# Nanobody substitutions against the KEOPS Pcc1-like subunit

The target is the Pcc1-like subunit of the KEOPS complex from Euryarchaeota.

Target sequence: MIYGEFEIELGEHADIVYNSLLPELRNTPSQRSDISLALEGGTIKLKVEADDIVSLRAALNTWLRLVKIAYDMVVIK

Starting nanobody, numbered sequentially along the chain: QVQLVESGGGLVQVGGSLRLSCVVSGSVSDLGLIGWYRQAPGKRREMVADIDSDGDTNYAGSVKGRFTISRDNAKKTSYLQMNNVKPEDTGVYYCRLYSYGTYWGQGTQVTVSS

In silico complex, binder last:
Amino acid sequence: MIYGEFEIELGEHADIVYNSLLPELRNTPSQRSDISLALEGGTIKLKVEADDIVSLRAALNTWLRLVKIAYDMVVIK
Amino acid sequence: QVQLVESGGGLVQVGGSLRLSCVVSGSVSDLGLIGWYRQAPGKRREMVADIDSDGDTNYAGSVKGRFTISRDNAKKTSYLQMNNVKPEDTGVYYCRLYSYGTYWGQGTQVTVSS
């Protein structure tokens, strides 16, 4: 079991981004990884548990892209 | 602060029924996505069912049509109704909550016997 954790400081935008990511927990299937998502004080915490490094990288790439998309939609508008 | 407590596990015969409960306590103003997971000995924990704040449900293919997830937001409780249970349903069942954090219960053992 391999772990990765990212903390993303989004300040005032964190709450909106967090809530935009919640539905993706159901729409982003993975049999080789598990996703934990939390919001604390303007910071989103993303923890990935994966079977191997390939699965870890795939999950991180997916979820960081989703965070960027959500953030861009909040900031651009 | 936030605690999830599963109950209702035990021994059940093949083809039988069992209902699990997950009670959420602590400083939770808003329940988000609630899920049920299970882990058999020597296997990875797997999703069984989940239910979002709107009541929309999702099921693993192995339990679809046999299990039903529900929630009672007033009681901060989720239920997993297990019908027509099979030996492969044996395992520890965990409740999981996403509500500005990710929280797990301690689990409740379900054992399906012939």

All structures and binding effects described here are predicted by computation, and none is measured in a laboratory.

## Positions facing the helix

Trial 1. Should Y98F, in the binder's CDR3, be avoided?

Result: Not necessarily; it is predicted to be neutral, and the starting design remains the incumbent. Y98 rests against target L25 and hydrogen-bonds to the backbone of target I35. Phenylalanine lacks the hydroxyl and loses that bond, but touches both L22 and L25. The extra nonpolar contact may offset the loss.

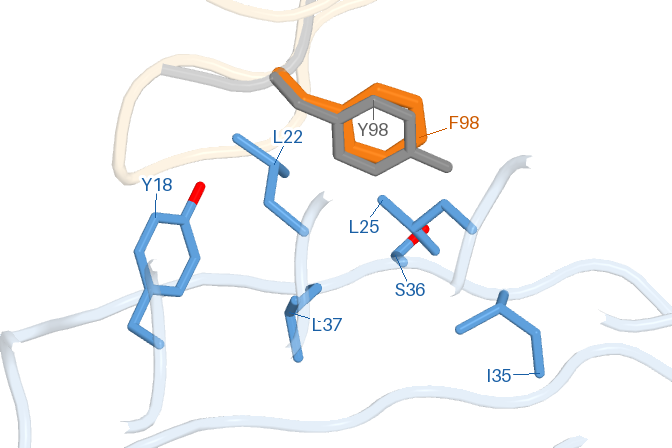
Y98F near target L22, L25 and I35, with the old side chain gray, the new one orange and target residues blue. In every panel, a dashed line is a polar contact in that particular model; only those that persist from model to model count as bonds in the text.

Trial 2. Does G32L, in CDR1, give the target a stronger partner than the incumbent?

Result: Yes, a stronger one is predicted, and G32L is carried forward. Glycine has no side chain and makes no lasting contact here. Leucine reaches L22 on the target's helix, and covering that nonpolar surface probably accounts for the gain.

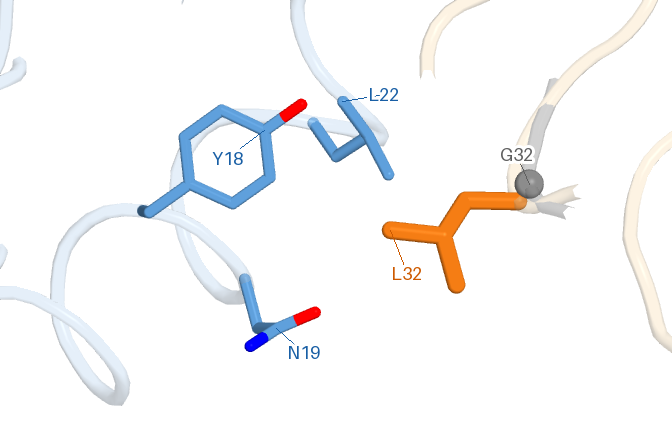
G32L with target Y18, N19 and L22.

Trial 3. What is the expected effect of D50L, in CDR2?

Result: It is expected to diminish binding sharply, so it is discarded. Binder D50 lies against target R26 and forms a salt bridge with it. With leucine, the complex cannot be modelled reliably. A likely cause is that leucine offers the charged arginine neither a countercharge nor a hydrogen-bond acceptor.

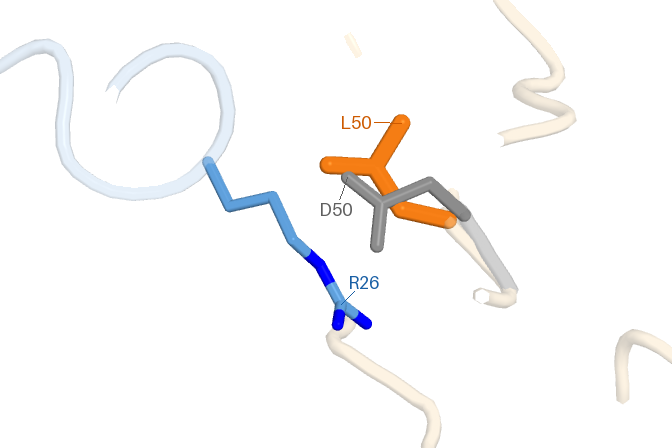
D50L beside target R26, with the variant laid onto the earlier design's pose.

Trial 4. Does the Y98L variant bind better or worse than the incumbent?

Result: Far worse, by prediction, and the tyrosine stays. In the incumbent, Y98 touches target L22 and L25 and bonds to the I35 backbone. The leucine variant finds no dependable binding position. Since phenylalanine manages without the hydroxyl, the missing aromatic ring is the likelier problem.

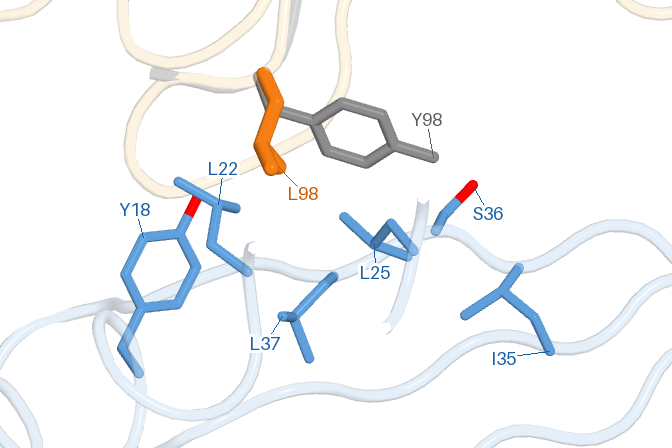
Y98L among target L22, L25 and I35, with the variant superimposed on the earlier design's pose.

## Along the strand and around R26

Trial 5. Should R96T, in CDR3, be avoided?

Result: Yes, predicted binding drops steeply, and R96 is retained. This binder arginine engages a target strand, forming a salt bridge with D34 and hydrogen bonds to S36 and the I35 backbone. With threonine, the binder's placement becomes uncertain. A short, uncharged side chain presumably cannot span these partners.

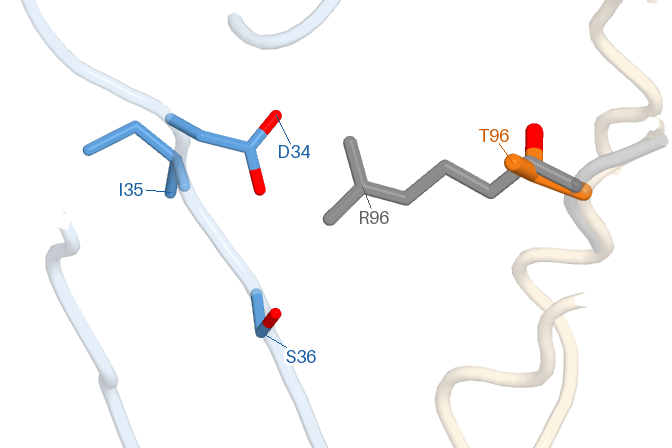
R96T with target D34, I35 and S36, the variant laid onto the earlier design's pose.

Trial 6. With L32 now in the binder, does Y98F give the target a stronger partner?

Result: No, the prediction is an equivalent one, and the incumbent stands. Both rings contact target L22 and L25, so the difference is the tyrosine's bond to the I35 backbone. That bond appears to add little, perhaps because it only replaces bonds the same groups would make with water.

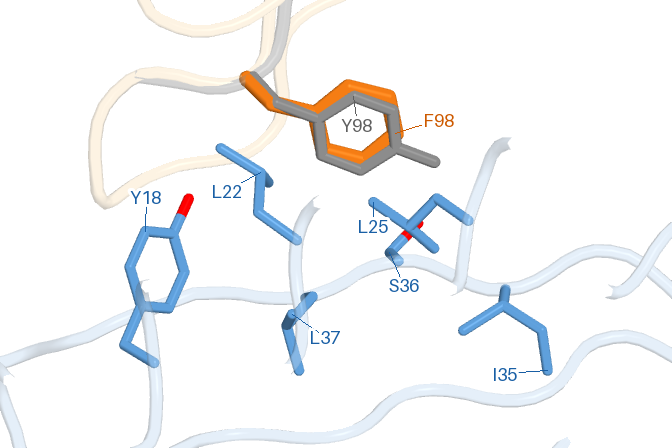
Y98F with target Y18, L22, L25 and the strand from I35 to L37.

Trial 7. What is the expected effect of R96L?

Result: Binding is expected to fall greatly, and the substitution is dropped. No credible complex emerges. Leucine is larger than threonine, but it can neither pair with target D34 nor donate side-chain hydrogen bonds to I35 and S36. Nonpolar bulk seems a poor replacement for arginine along this polar stretch.

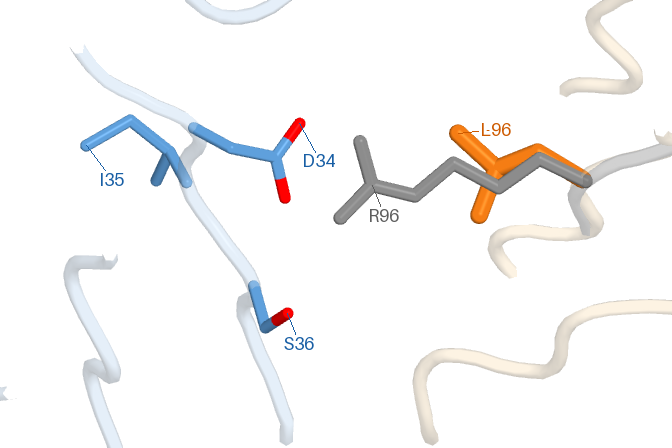
R96L by target D34, I35 and S36, with the variant placed on the earlier design's pose.

Trial 8. Does the D50N variant bind better or worse than the incumbent?

Result: Neither; it is predicted to bind about the same, so D50 stays. Asparagine keeps the contact with target R26 and exchanges the salt bridge for a hydrogen bond. Binder N58 also gains a bond to the R26 backbone. Taken with D50L, this suggests that position 50 needs a polar partner for the arginine, though not necessarily a charged one.

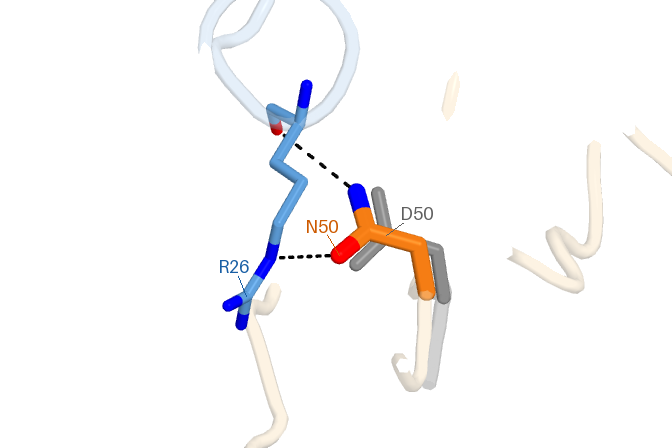
D50N next to target R26.

Trial 9. Should T102D, in CDR3, be avoided?

Result: No, it boosts predicted binding and joins G32L in the incumbent. Threonine sits against target S36 and hydrogen-bonds to the L37 backbone, whereas aspartate bonds to S36. Elsewhere, binder Y98 gains contact with target L37, binder L33 loses contact with target L25, and binder R96 gives up its bond to S36. A carboxylate is a good acceptor for a serine hydroxyl, which may explain the gain, although the accompanying shifts leave the cause uncertain.

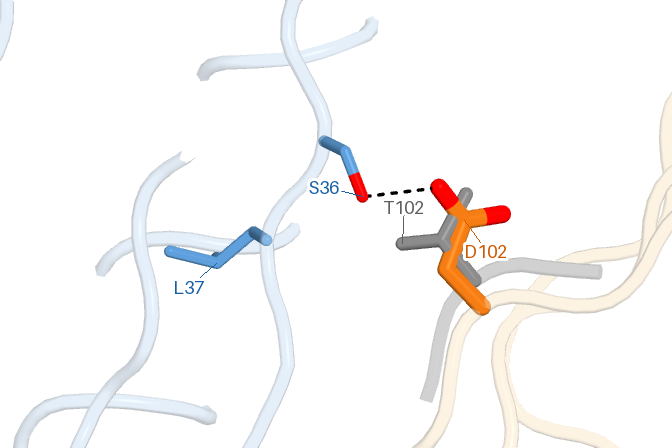
T102D with target S36 and L37.

Trial 10. Does D52E, in CDR2, give the target a stronger partner than the incumbent?

Result: No, a weaker one is predicted, and D52 is kept. Both acids lie against target R26 and form a salt bridge with it, so the contacts do not explain the decline. Glutamate's longer, more flexible side chain may simply fit less comfortably.

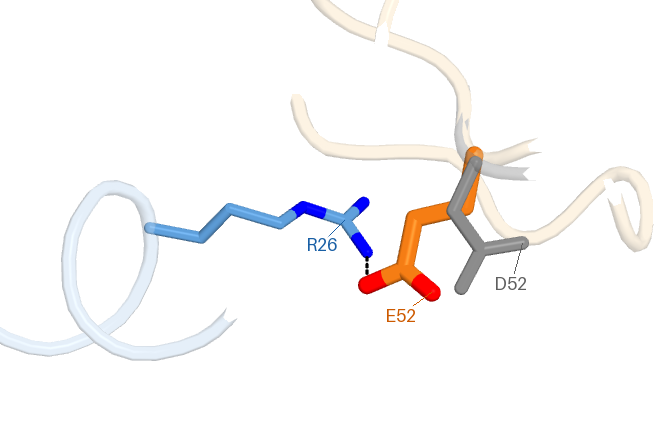
D52E alongside target R26.

Trial 11. What is the expected effect of R96H?

Result: It is expected to weaken binding severely, leaving the incumbent unchanged. Binder R96 still holds target D34 and the I35 backbone, while the histidine variant has no trustworthy docked arrangement. Histidine can donate a hydrogen bond, but it is shorter and mostly uncharged at neutral pH, so polarity alone seems insufficient.

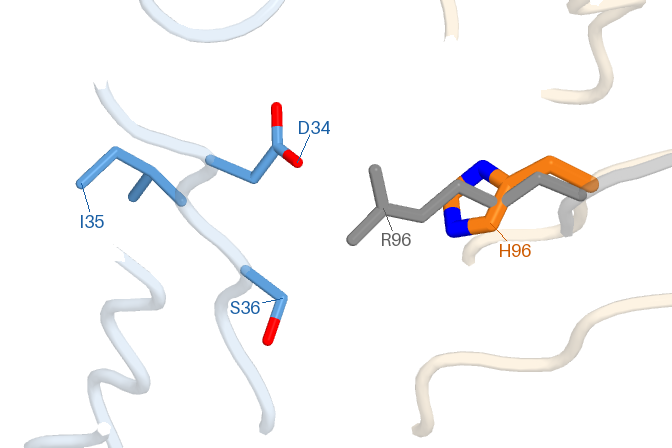
R96H near target D34, I35 and S36, with the variant overlaid on the earlier design's pose.

## The CDR1 and CDR3 side chains

Trial 12. Does the L33F variant, altered in CDR1, bind better or worse than the incumbent?

Result: Much worse, according to the prediction, so L33 stays. Leucine and phenylalanine both touch target R26, and binder R44 even gains a hydrogen bond to the backbone of target Q31. These contacts do not account for the loss. One possibility is that the broad, rigid ring fits poorly in a space suited to leucine.

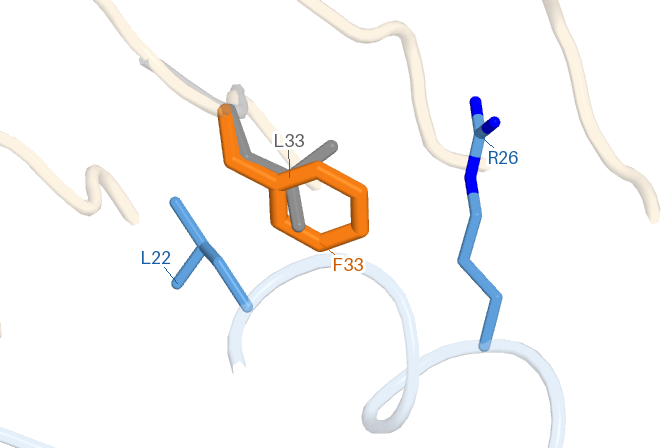
L33F with target L22 and R26.

Trial 13. Should D30S, also in CDR1, be avoided?

Result: Not necessarily; predicted binding is about the same, and the incumbent keeps D30. Neither aspartate nor serine makes a persistent contact with the target. That probably explains why removing this charge matters so little.

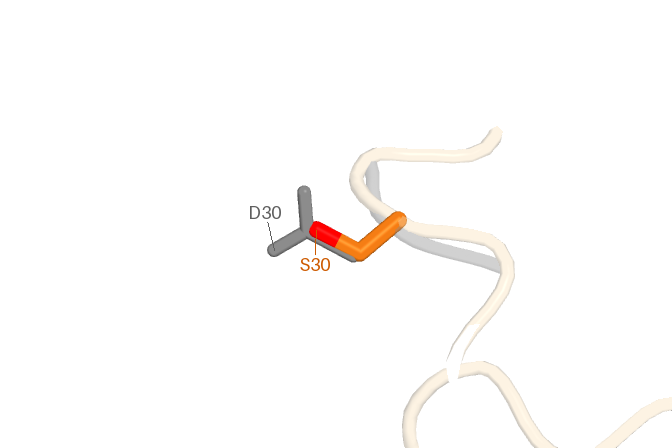
D30S, with no target residue close enough to be drawn.

Trial 14. With both L32 and D102 in the binder, does Y98F give the target a stronger partner?

Result: Yes, this time a stronger one is predicted, and the incumbent becomes G32L/Y98F/T102D. Phenylalanine retains the contacts with target L22 and L25, while losing tyrosine's contact with L37 and its bond to the I35 backbone. In the binder's framework, R44 gains a hydrogen bond to the backbone of target Q31 and a contact with target R32.

The local contacts do not explain the improvement. The binder may settle slightly differently without the hydroxyl once D102 is present. Since the same substitution is neutral in trials 1 and 6, its benefit appears to depend on the surrounding sequence.

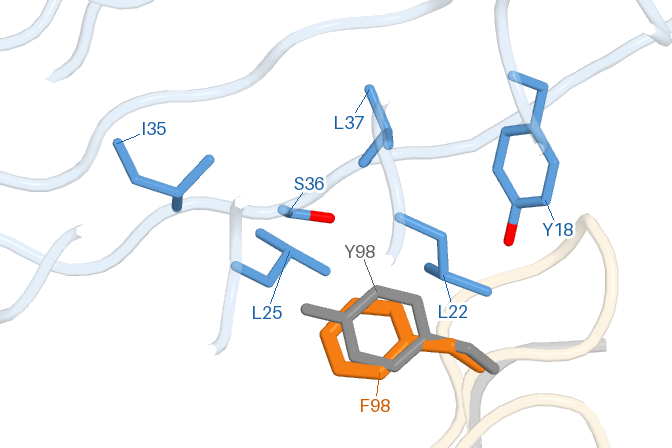
Y98F with target L22, L25, I35 and L37.

Trial 15. What is the expected effect of F98A?

Result: It is expected to diminish binding, so F98 is retained. The ring sits snugly against target L22 and L25, whereas alanine only grazes them and Y18. Binder R44 takes over the salt bridge to target D34 from binder R96, and binder Y100 gains a hydrogen bond to target N19. These new bonds apparently cannot repay what is lost. With alanine and leucine both faring poorly, position 98 seems to favor an aromatic ring.

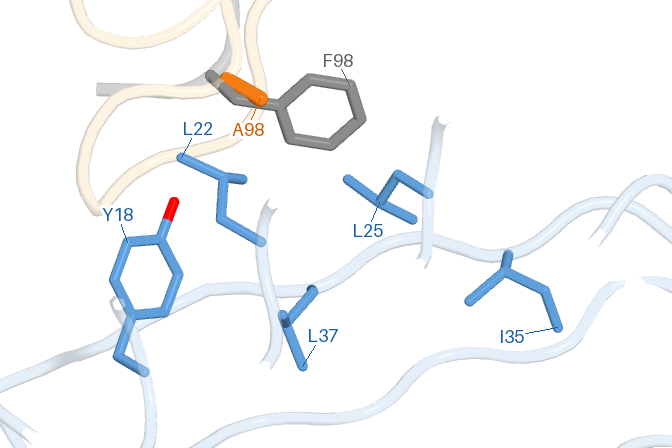
F98A among target Y18, L22, L25, I35 and L37.

Trial 16. Does the L33G variant bind better or worse than the incumbent?

Result: Far worse in the prediction, and it is set aside. Binder L33 now nestles against target L22 and R26, and without it no convincing binding mode is found. Glycine removes that side chain and may also loosen CDR1. Together with L33F, this suggests a close requirement for size and shape.

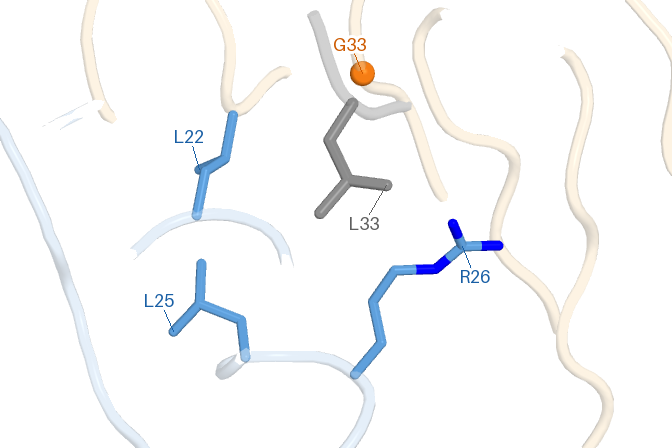
L33G near target L22, L25 and R26, with the variant laid onto the earlier design's pose.

Trial 17. Should R96K be avoided?

Result: Yes, predicted binding drops, though less than with threonine, leucine or histidine, and R96 stays. Lysine keeps the positive charge but holds neither target D34 nor the I35 backbone. Elsewhere, binder L32 gains contact with target Y18, binder Y100 bonds to target D15 and N19, and binder R44 loses contact with target R32. Charge may help, but arginine's reach and its flat group of several hydrogen-bond donors seem necessary to engage the strand.

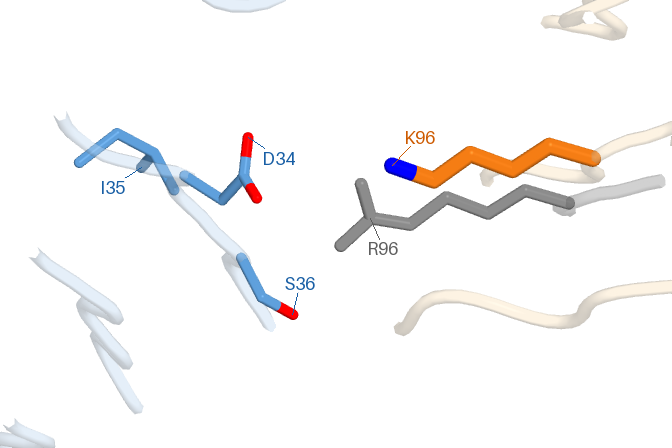
R96K with target D34, I35 and S36.

## The complete interface

The best design is G32L/Y98F/T102D. It is predicted to bind far better than the starting nanobody, and its interface is modelled with confidence.

Final sequence: QVQLVESGGGLVQVGGSLRLSCVVSGSVSDLLLIGWYRQAPGKRREMVADIDSDGDTNYAGSVKGRFTISRDNAKKTSYLQMNNVKPEDTGVYYCRLFSYGDYWGQGTQVTVSS

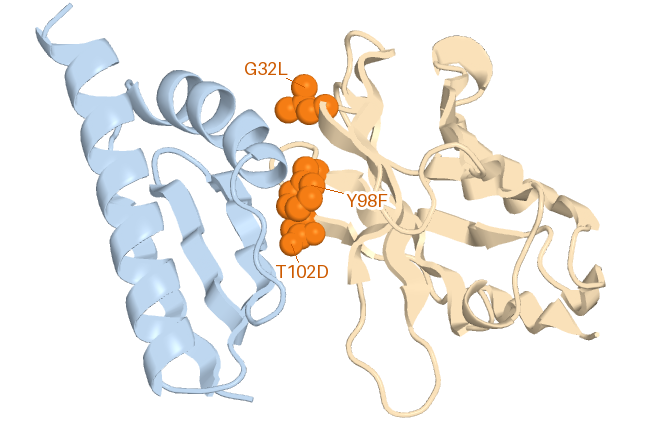
The whole final complex, with the target pale blue, the binder pale orange and the side chains that differ from the start as orange spheres.

On the target's helix, the predictions favor nonpolar cover for L22 and L25: leucines at binder positions 32 and 33 and an aromatic ring at 98, with phenylalanine preferred in the final background. Around target R26 they favor short polar side chains, supplied by binder D50, D52 and D56, with asparagine tolerated at 50. Along the strand they favor arginine at binder position 96 for target D34 and the I35 backbone, and aspartate at 102 for target S36.

Binder Y100 contacts target Y18 and L39, and binder R44 engages target Q31, R32 and D51. Like D56, these residues are never varied, so their requirements remain untested.

The predictions argue against replacing binder R96, even with lysine, and against leucine at 50, glutamate at 52, glycine or phenylalanine at 33, and leucine or alanine at 98. They favor matching each side chain's shape as well as its charge or nonpolar character.